Side-chain changes in a minibinder against the transcription repressor NadR

The target is NadR, possibly a single domain of it: MTEELKLMGANRRDQLLLWLKESKSPLTGGELAKKANVSRQVIVQDISLLKAKNVPIIATSQGYVYMDAAAQQHQQAERIIACLHGPERTEEELQLIVDEGVTVKDVKIEHPVYGDLTAAIQVGTRKEVSHFIKKINSTNAAYLSQLTDGVHLHTLTAPDEHRIDQACQALEEAGILIKD

The starting design is a 75-residue helical minibinder: DDLERFVRRVREVASPEVEERVRAYFRRFLPRVGEDDESDVRARANAFIYRVMDGSPEFEEVLELLREFLRELLQ

A model of the two together, with the target as the first chain:
């Protein structure tokens, strides 16, 4: 039983990789589970094993993707985080993030009528943060987060997950991060 | 189903207005669960509950119900 499952597991992982290599679009864990006739949990374990062997599989918001070596060099880590603060702490928030080598791609809110509203920010340095803050101040614009009492999300990008973890730690210590 | 069980439990500790907002949000939310990273799903759900419940006496109870719901949904 256990030995047969391990052998089936290796064949299944080879088949998963083939499906990912042949797919023109990301495949979700659910799609892979249906194709392999296993639970989603088994697929998560298989992907973890493949990644541990340095197979270049990337989890995206659209599903799993196989990346060739050239595309892998340009791949960034990406994560959506939730934050809560008043408008007076916006510069602090952005500085804490960029100081860890992380770029703030956007801001997102869940508007009670319009749903998901997303606006680009694209700041990755203190200089860019200062420019963004000055532009808001000079135009008397409101931050999107003011529409939702300070609750908002950011998409963060960085060369790796470690930098994003460090930014999250800094935000948590500042009392800005909404934790799980 | 899991959504209606969750929403019913939210109604038991919060208002009908909160119940309807939670139902409406998560009805839109569920199609994304299989497509998004687990951490992104959690961030969005937590942000929503903070928005609708922060400052109410039931806040911590609803957060716990959310964690239970997400555990079932993502597992």
């Amino acid at each position: 039983m256990t030995e047969e499952l391990k052998l089936m597991g290796a064949n299944r992982r080879d088949q998963l990789l083939l499906w990912l290599k042949e797919s023109k679009s990301p495949l979700t864990g659910g799609e892979l589970a249906k194709k392999a006739n296993v639970s989603r949990q088994v697929i998560v374990q298989d992907i973890s094993l493949l990644k541990a062997k340095n197979v270049p599989i990337i989890a995206t918001s659209q599903g799993y993707v196989y990346m060739d070596a050239a595309a892998q060099q340009h791949q960034q880590a990406e994560r959506i985080i939730a934050c809560l603060h008043g408008p007076e702490r916006t510069e602090e928030e952005l500085q804490l993030i960029v100081d860890e080598g992380v770029t703030v791609k956007d801001v997102k809110i869940e508007h009670p009528v319009y749903g998901d509203l997303t606006a680009a920010i694209q700041v990755g340095t203190r200089k860019e943060v200062s420019h963004f803050i000055k532009k808001i101040n000079s135009t008397n614009a409101a931050y999107l987060s003011q529409l939702t009492d300070g609750v908002h999300l950011h998409t963060l990008t960085a060369p790796d997950e470690h930098r994003i973890d460090q930014a999250c730690q800094a935000l948590e210590e500042a009392g800005i991060l909404i934790k799980d | 189903d899991d959504l209606e069980r969750f929403v019913r439990r939210v109604r038991e500790v919060a208002s009908p207005e909160v119940e309807e907002r939670v139902r409406a949000y998560f009805r839109r939310f569920l199609p994304r669960v299989g497509e998004d990273d687990e951490s992104d799903v959690r961030a969005r759900a937590n942000a929503f509950i903070y928005r609708v419940m922060d400052g109410s006496p039931e806040f911590e109870e609803v957060l716990e119900l959310l964690r239970e719901f997400l555990r079932e949904l993502l597992q």

The site on NadR is built mostly from strands. It offers nonpolar surface at I80, I81, A82, L84, V151 and L153, along with the charged residues K108, E110 and D116, and the chain ends in a loop of I178, K179 and D180. The starting binder lays helix 3 across this site, while helix 2 reaches target E110. All structures and binding outcomes here come from computational prediction, with nothing measured. Each mutant is compared with the reference, meaning the best design up to that point.

The first mutant, D36I, is predicted to bind far better than the start and becomes the reference. Neither side chain makes a lasting target contact from this binder loop, so the effect is probably indirect. Binder S39 replaces D40 as the hydrogen-bond partner of the target I80 backbone. Target E110 gains a hydrogen bond from binder Y25 and takes its salt bridge from R32 instead of R28.

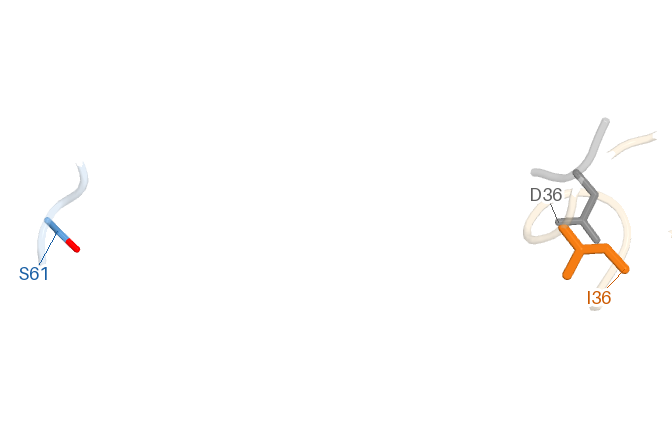
D36I is shown with target S61, with the old side chain in gray, the new one in orange and the target in blue. The close-ups each come from a single predicted structure, whose polar contacts are dashed; only those that persist from model to model count as bonds in the text.

Y25F/Y50R is expected to hurt badly. In the reference, binder Y25 hydrogen-bonds to target E110 and binder Y50 rests against target I178, but the mutant cannot be placed reliably on NadR. Losing the hydroxyl at 25 or bringing a charge to the nonpolar contact at 50 could each be responsible.

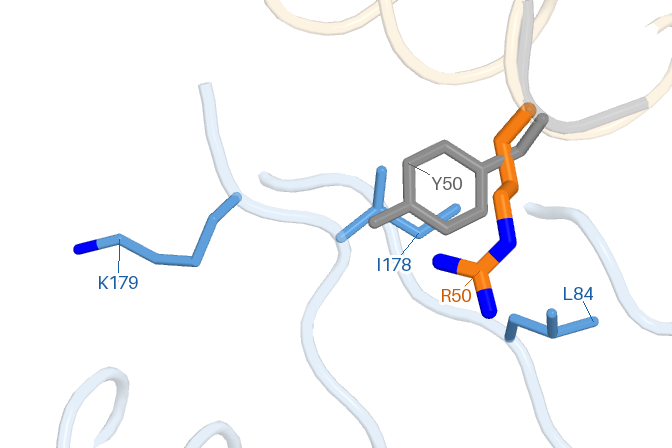
Y50R is shown with target L84, I178 and K179.

For A43F/R67H, predicted affinity is far lower, and no dependable binding arrangement emerges. Binder A43 in helix 3 sits against target I80, I81 and A82, whereas R67 in helix 4 only grazes target D180. A ring too large for the alanine's space is the likelier cause, though the changes are not separated.

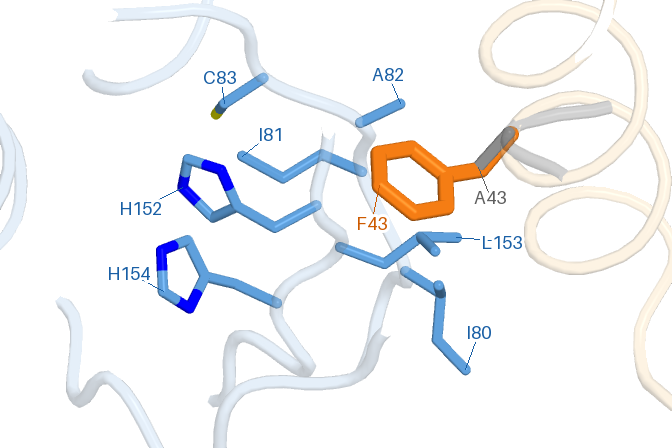
A43F is overlaid on the reference pose, among target I80 to C83 and H152 to H154.

N46V/R51P, both in helix 3, is predicted to weaken binding greatly. Valine keeps the contact with target D180 and adds I178. Proline still meets target V151 but lacks the arginine's contact with T148 and its hydrogen bond to the E110 backbone. The binder shifts, and its Y25 and R32 let go of E110, possibly because proline distorts the main binding helix.

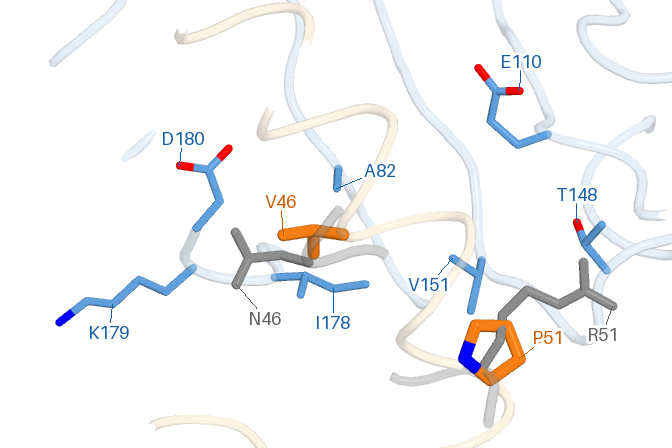
N46V and R51P are shown with target residues including E110, T148, V151, I178 and D180.

With Y25R alone, predicted binding is sharply reduced. The tyrosine in helix 2 both lies against target E110 and hydrogen-bonds to it, while the arginine mutant has no well-defined position on the target. A positive charge might seem a natural partner for glutamate, but it apparently cannot replace the rigid ring and its hydroxyl.

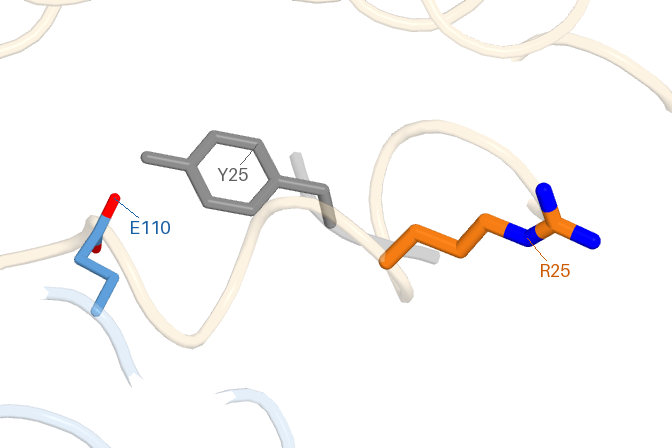
Y25R is overlaid on the reference pose beside target E110.

D40E is predicted to bind worse. Either acid in this helix 3 position touches target I80, but with glutamate, binder S39 loses its hydrogen bond to the I80 backbone. Binder A43 and R44 also lose packing against target A82 and E110, respectively. The longer side chain may unsettle its neighbours in this background.

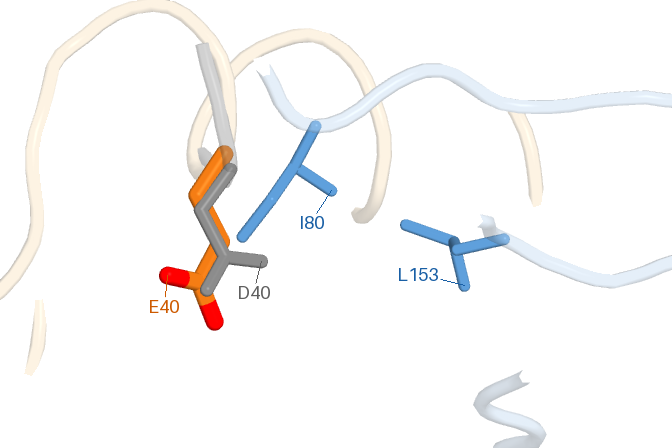
D40E is shown with target I80 and L153.

D37P/L63R is expected to help, and both changes join D36I in the reference. L63 in helix 4 has no stable target contact, whereas arginine reaches the backbone of target K179 and D180 with hydrogen bonds. Binder N46 and R67 gain hydrogen bonds to D180 too. Loop position 37, previously out of contact, now brushes target I80. Securing the target's tail and stiffening the binder's loop are both plausible contributions.

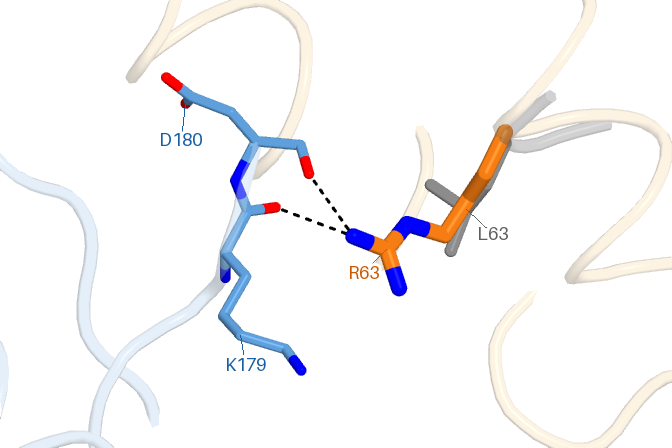
L63R is shown with target K179 and D180.

S39A is predicted to bind far worse. Alanine lacks the hydroxyl that bonds to the target I80 backbone, and it only skims R79 and I80. Binder D40 picks up that backbone bond, but Y25 loses its hydrogen bond to target E110, and A43 loses contact with target A82 and L153. The serine thus appears to help seat helix 3 on the strands.

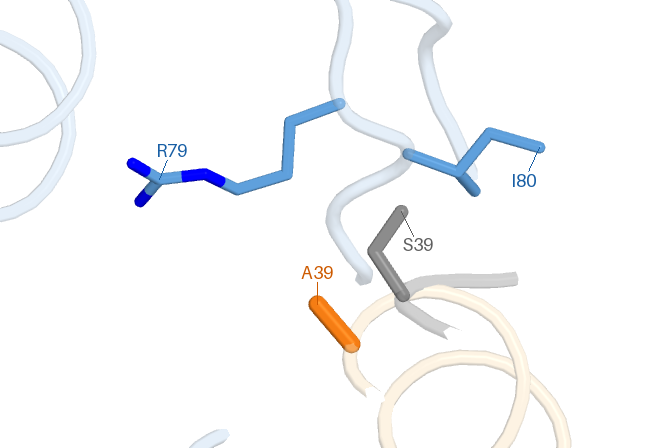
S39A is shown with target R79 and I80.

Predicted affinity is higher for D40E/F59Y, and this pair is carried forward. Position 40 stays against target I80, and tyrosine in helix 4 makes a light contact with target I178 that phenylalanine lacks. Hydrogen bonds from binder N46 to target D180 and from binder R63 to target K179 disappear, so the contacts do not readily explain the gain. The earlier result for D40E alone points toward F59Y, but the reference has since changed and the credit remains uncertain.

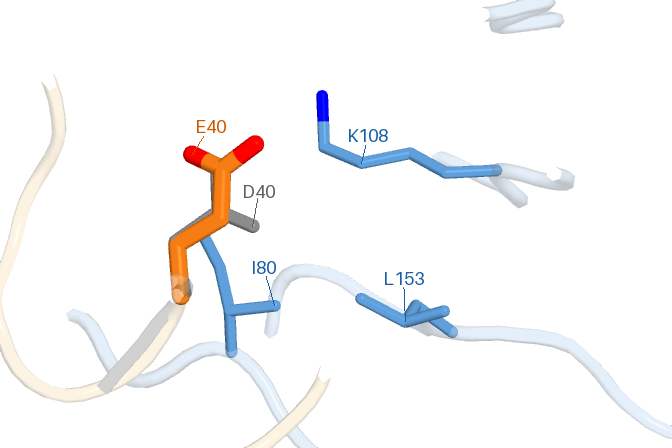
D40E is shown with target I80, K108 and L153.

A43G/N46H is predicted to weaken binding. Alanine nestles among target I80, I81, A82 and L153, while glycine keeps only faint contact with the last two. Histidine meets target D180 much as asparagine does. The missing methyl group, together with glycine's poor fit to a helix, is a reasonable explanation.

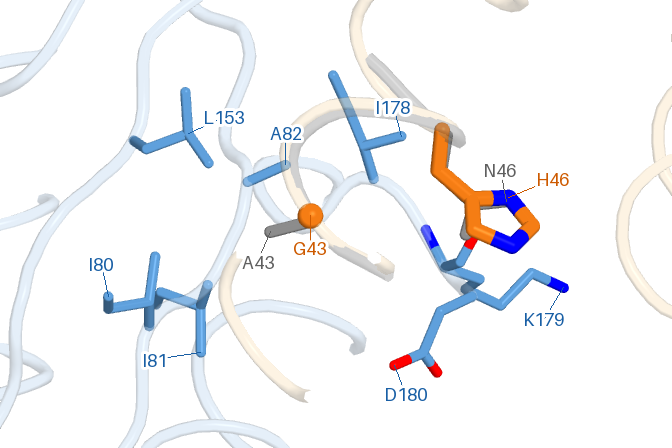
A43G and N46H are shown with target I80 to A82, L153 and I178 to D180.

Predicted binding is also reduced for A43G/R63M. Glycine gives up the same packing, and methionine touches target D180 without the arginine's backbone hydrogen bond. New polar contacts from binder R42 and N46 to D180 evidently do not compensate. Both glycine mutants suggest that the methyl at 43 matters, although neither tests it alone.

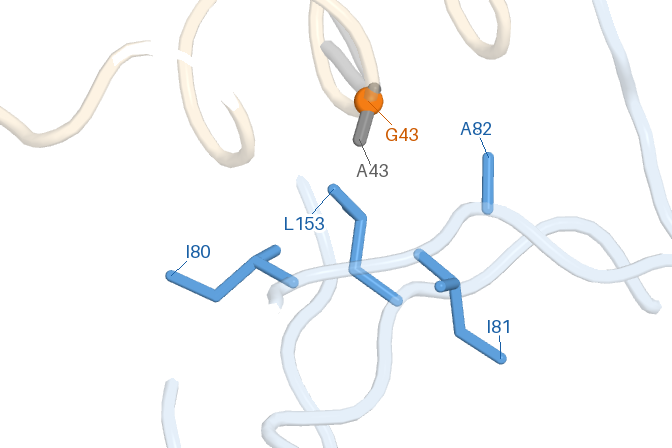
A43G is shown with target I80, I81, A82 and L153.

R42K leaves predicted binding essentially unchanged, and the reference keeps arginine. This helix 3 residue leans on target D180, which lysine hardly reaches. Close packing here seems to matter little, at least while the positive charge remains.

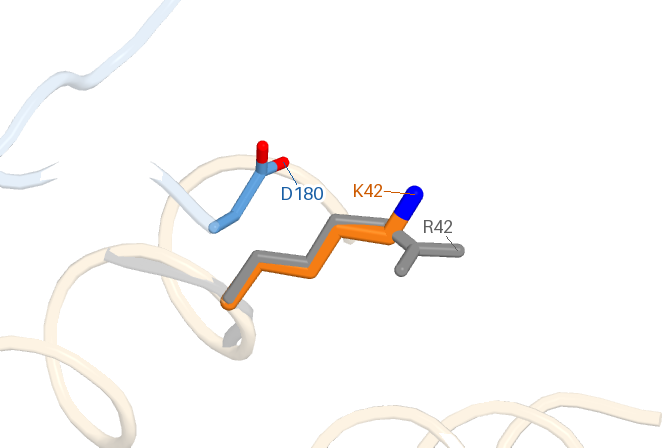
R42K is shown with target D180.

Y25R/R42N is expected to hurt severely. It replaces the residues contacting target E110 and D180, and the modelled complex becomes too uncertain to describe. Y25R does the same by itself in an earlier reference, so little can be learned about asparagine at 42.

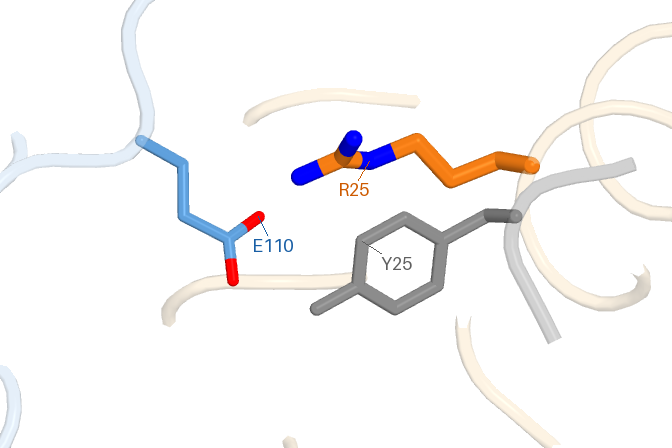
Y25R from this double mutant is overlaid on the reference pose beside target E110.

For S39D/R51L, predicted affinity is much lower. Aspartate retains a hydrogen bond to the target I80 backbone but loses the serine's contact with R79. Leucine stays on target V151, without the arginine's contact with T148 or its salt bridge to D149. The cost may come from that lost bridge, from a charge held close to the target backbone at 39, or from both.

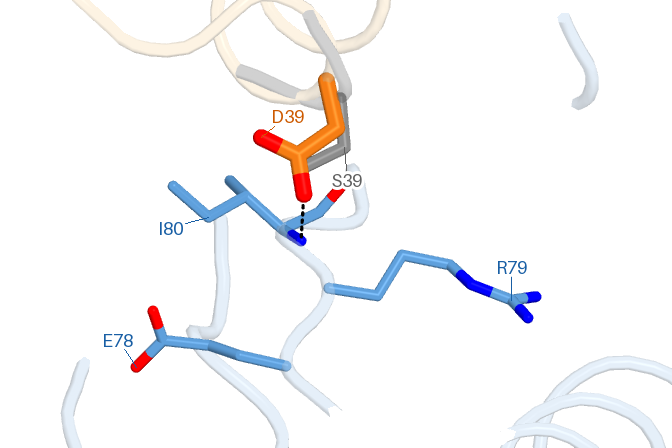
S39D is shown with target E78, R79 and I80.

R63Y/R67Y is predicted to bind worse. Both arginines hydrogen-bond to the backbone of target D180. Y63 preserves its bond and lies against target K179, which also gains contacts from binder Y59 and E60, but Y67 loses steady contact. The acidic end of the target may prefer long, positively charged donors to aromatic rings.

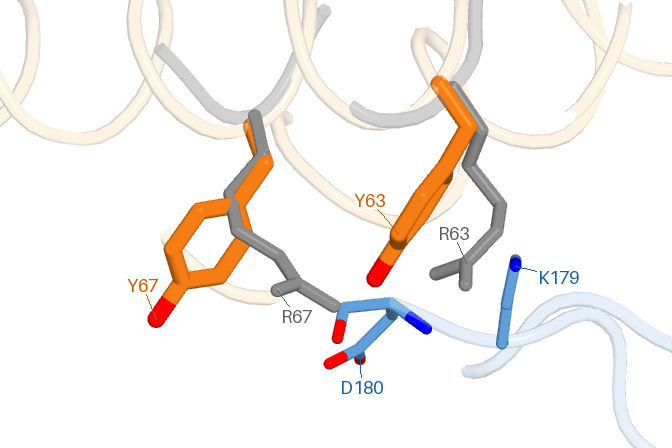
R63Y and R67Y are shown with target K179 and D180.

E40N is predicted to weaken binding greatly. Asparagine still touches target I80, and the only other difference is that binder R44 no longer sits near the like-charged target K108, so the contacts do not account for the result. One possibility is that an acid at 40 helps balance those positive charges.

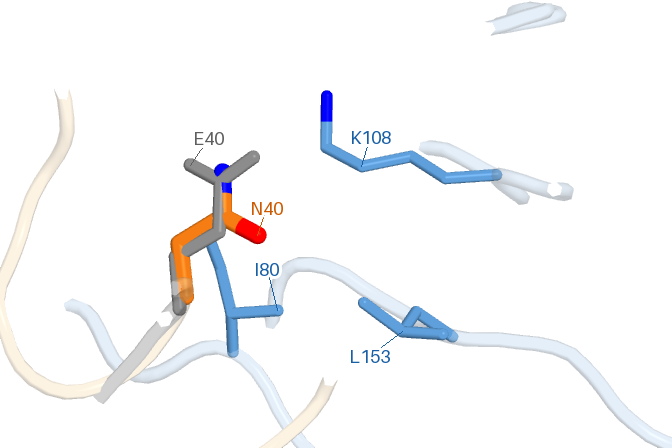
E40N is shown with target I80, K108 and L153.

The best design overall carries D36I/D37P/D40E/F59Y/L63R and is predicted to bind far better than the start: DDLERFVRRVREVASPEVEERVRAYFRRFLPRVGEIPESEVRARANAFIYRVMDGSPEYEEVRELLREFLRELLQ

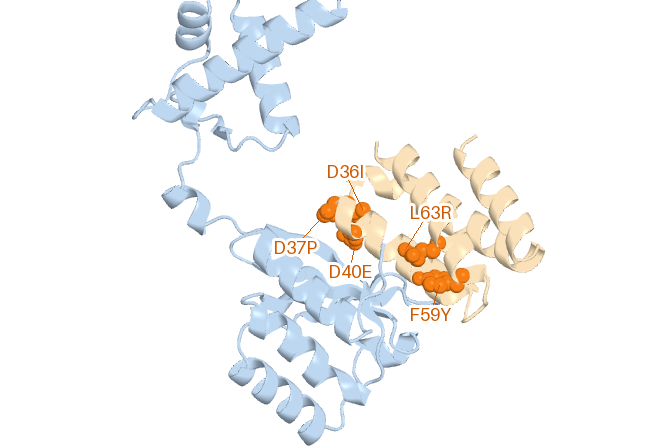
The final complex is shown with the target in pale blue, the binder in pale orange and the side chains that differ from the start as orange spheres.

The predictions favor a binder whose helix 3 fits closely against the NadR strands. That means serine at 39 to hydrogen-bond to the target I80 backbone, an acid at 40, and alanine at 43 to fit among target I80, I81, A82 and L153. Further along, binder Y50 covers target L84, V151 and I178, and binder R51 pairs with target D149. Binder R44, which is never varied, bridges target E110 and D116. On the flanks, the predictions favor tyrosine at 25 against target E110, arginines at 63 and 67 for the target D180 backbone, and isoleucine over aspartate at loop position 36. P37 and Y59 are supported only as parts of pairs, and position 42 tolerates lysine.

The clearest things to avoid, on these predictions, are arginine at 25, alanine at 39 and asparagine at 40. Paired changes also argue, less directly, against a bulky ring or glycine at 43, proline within helix 3, a charge at 50, and giving up the arginines at 51, 63 and 67.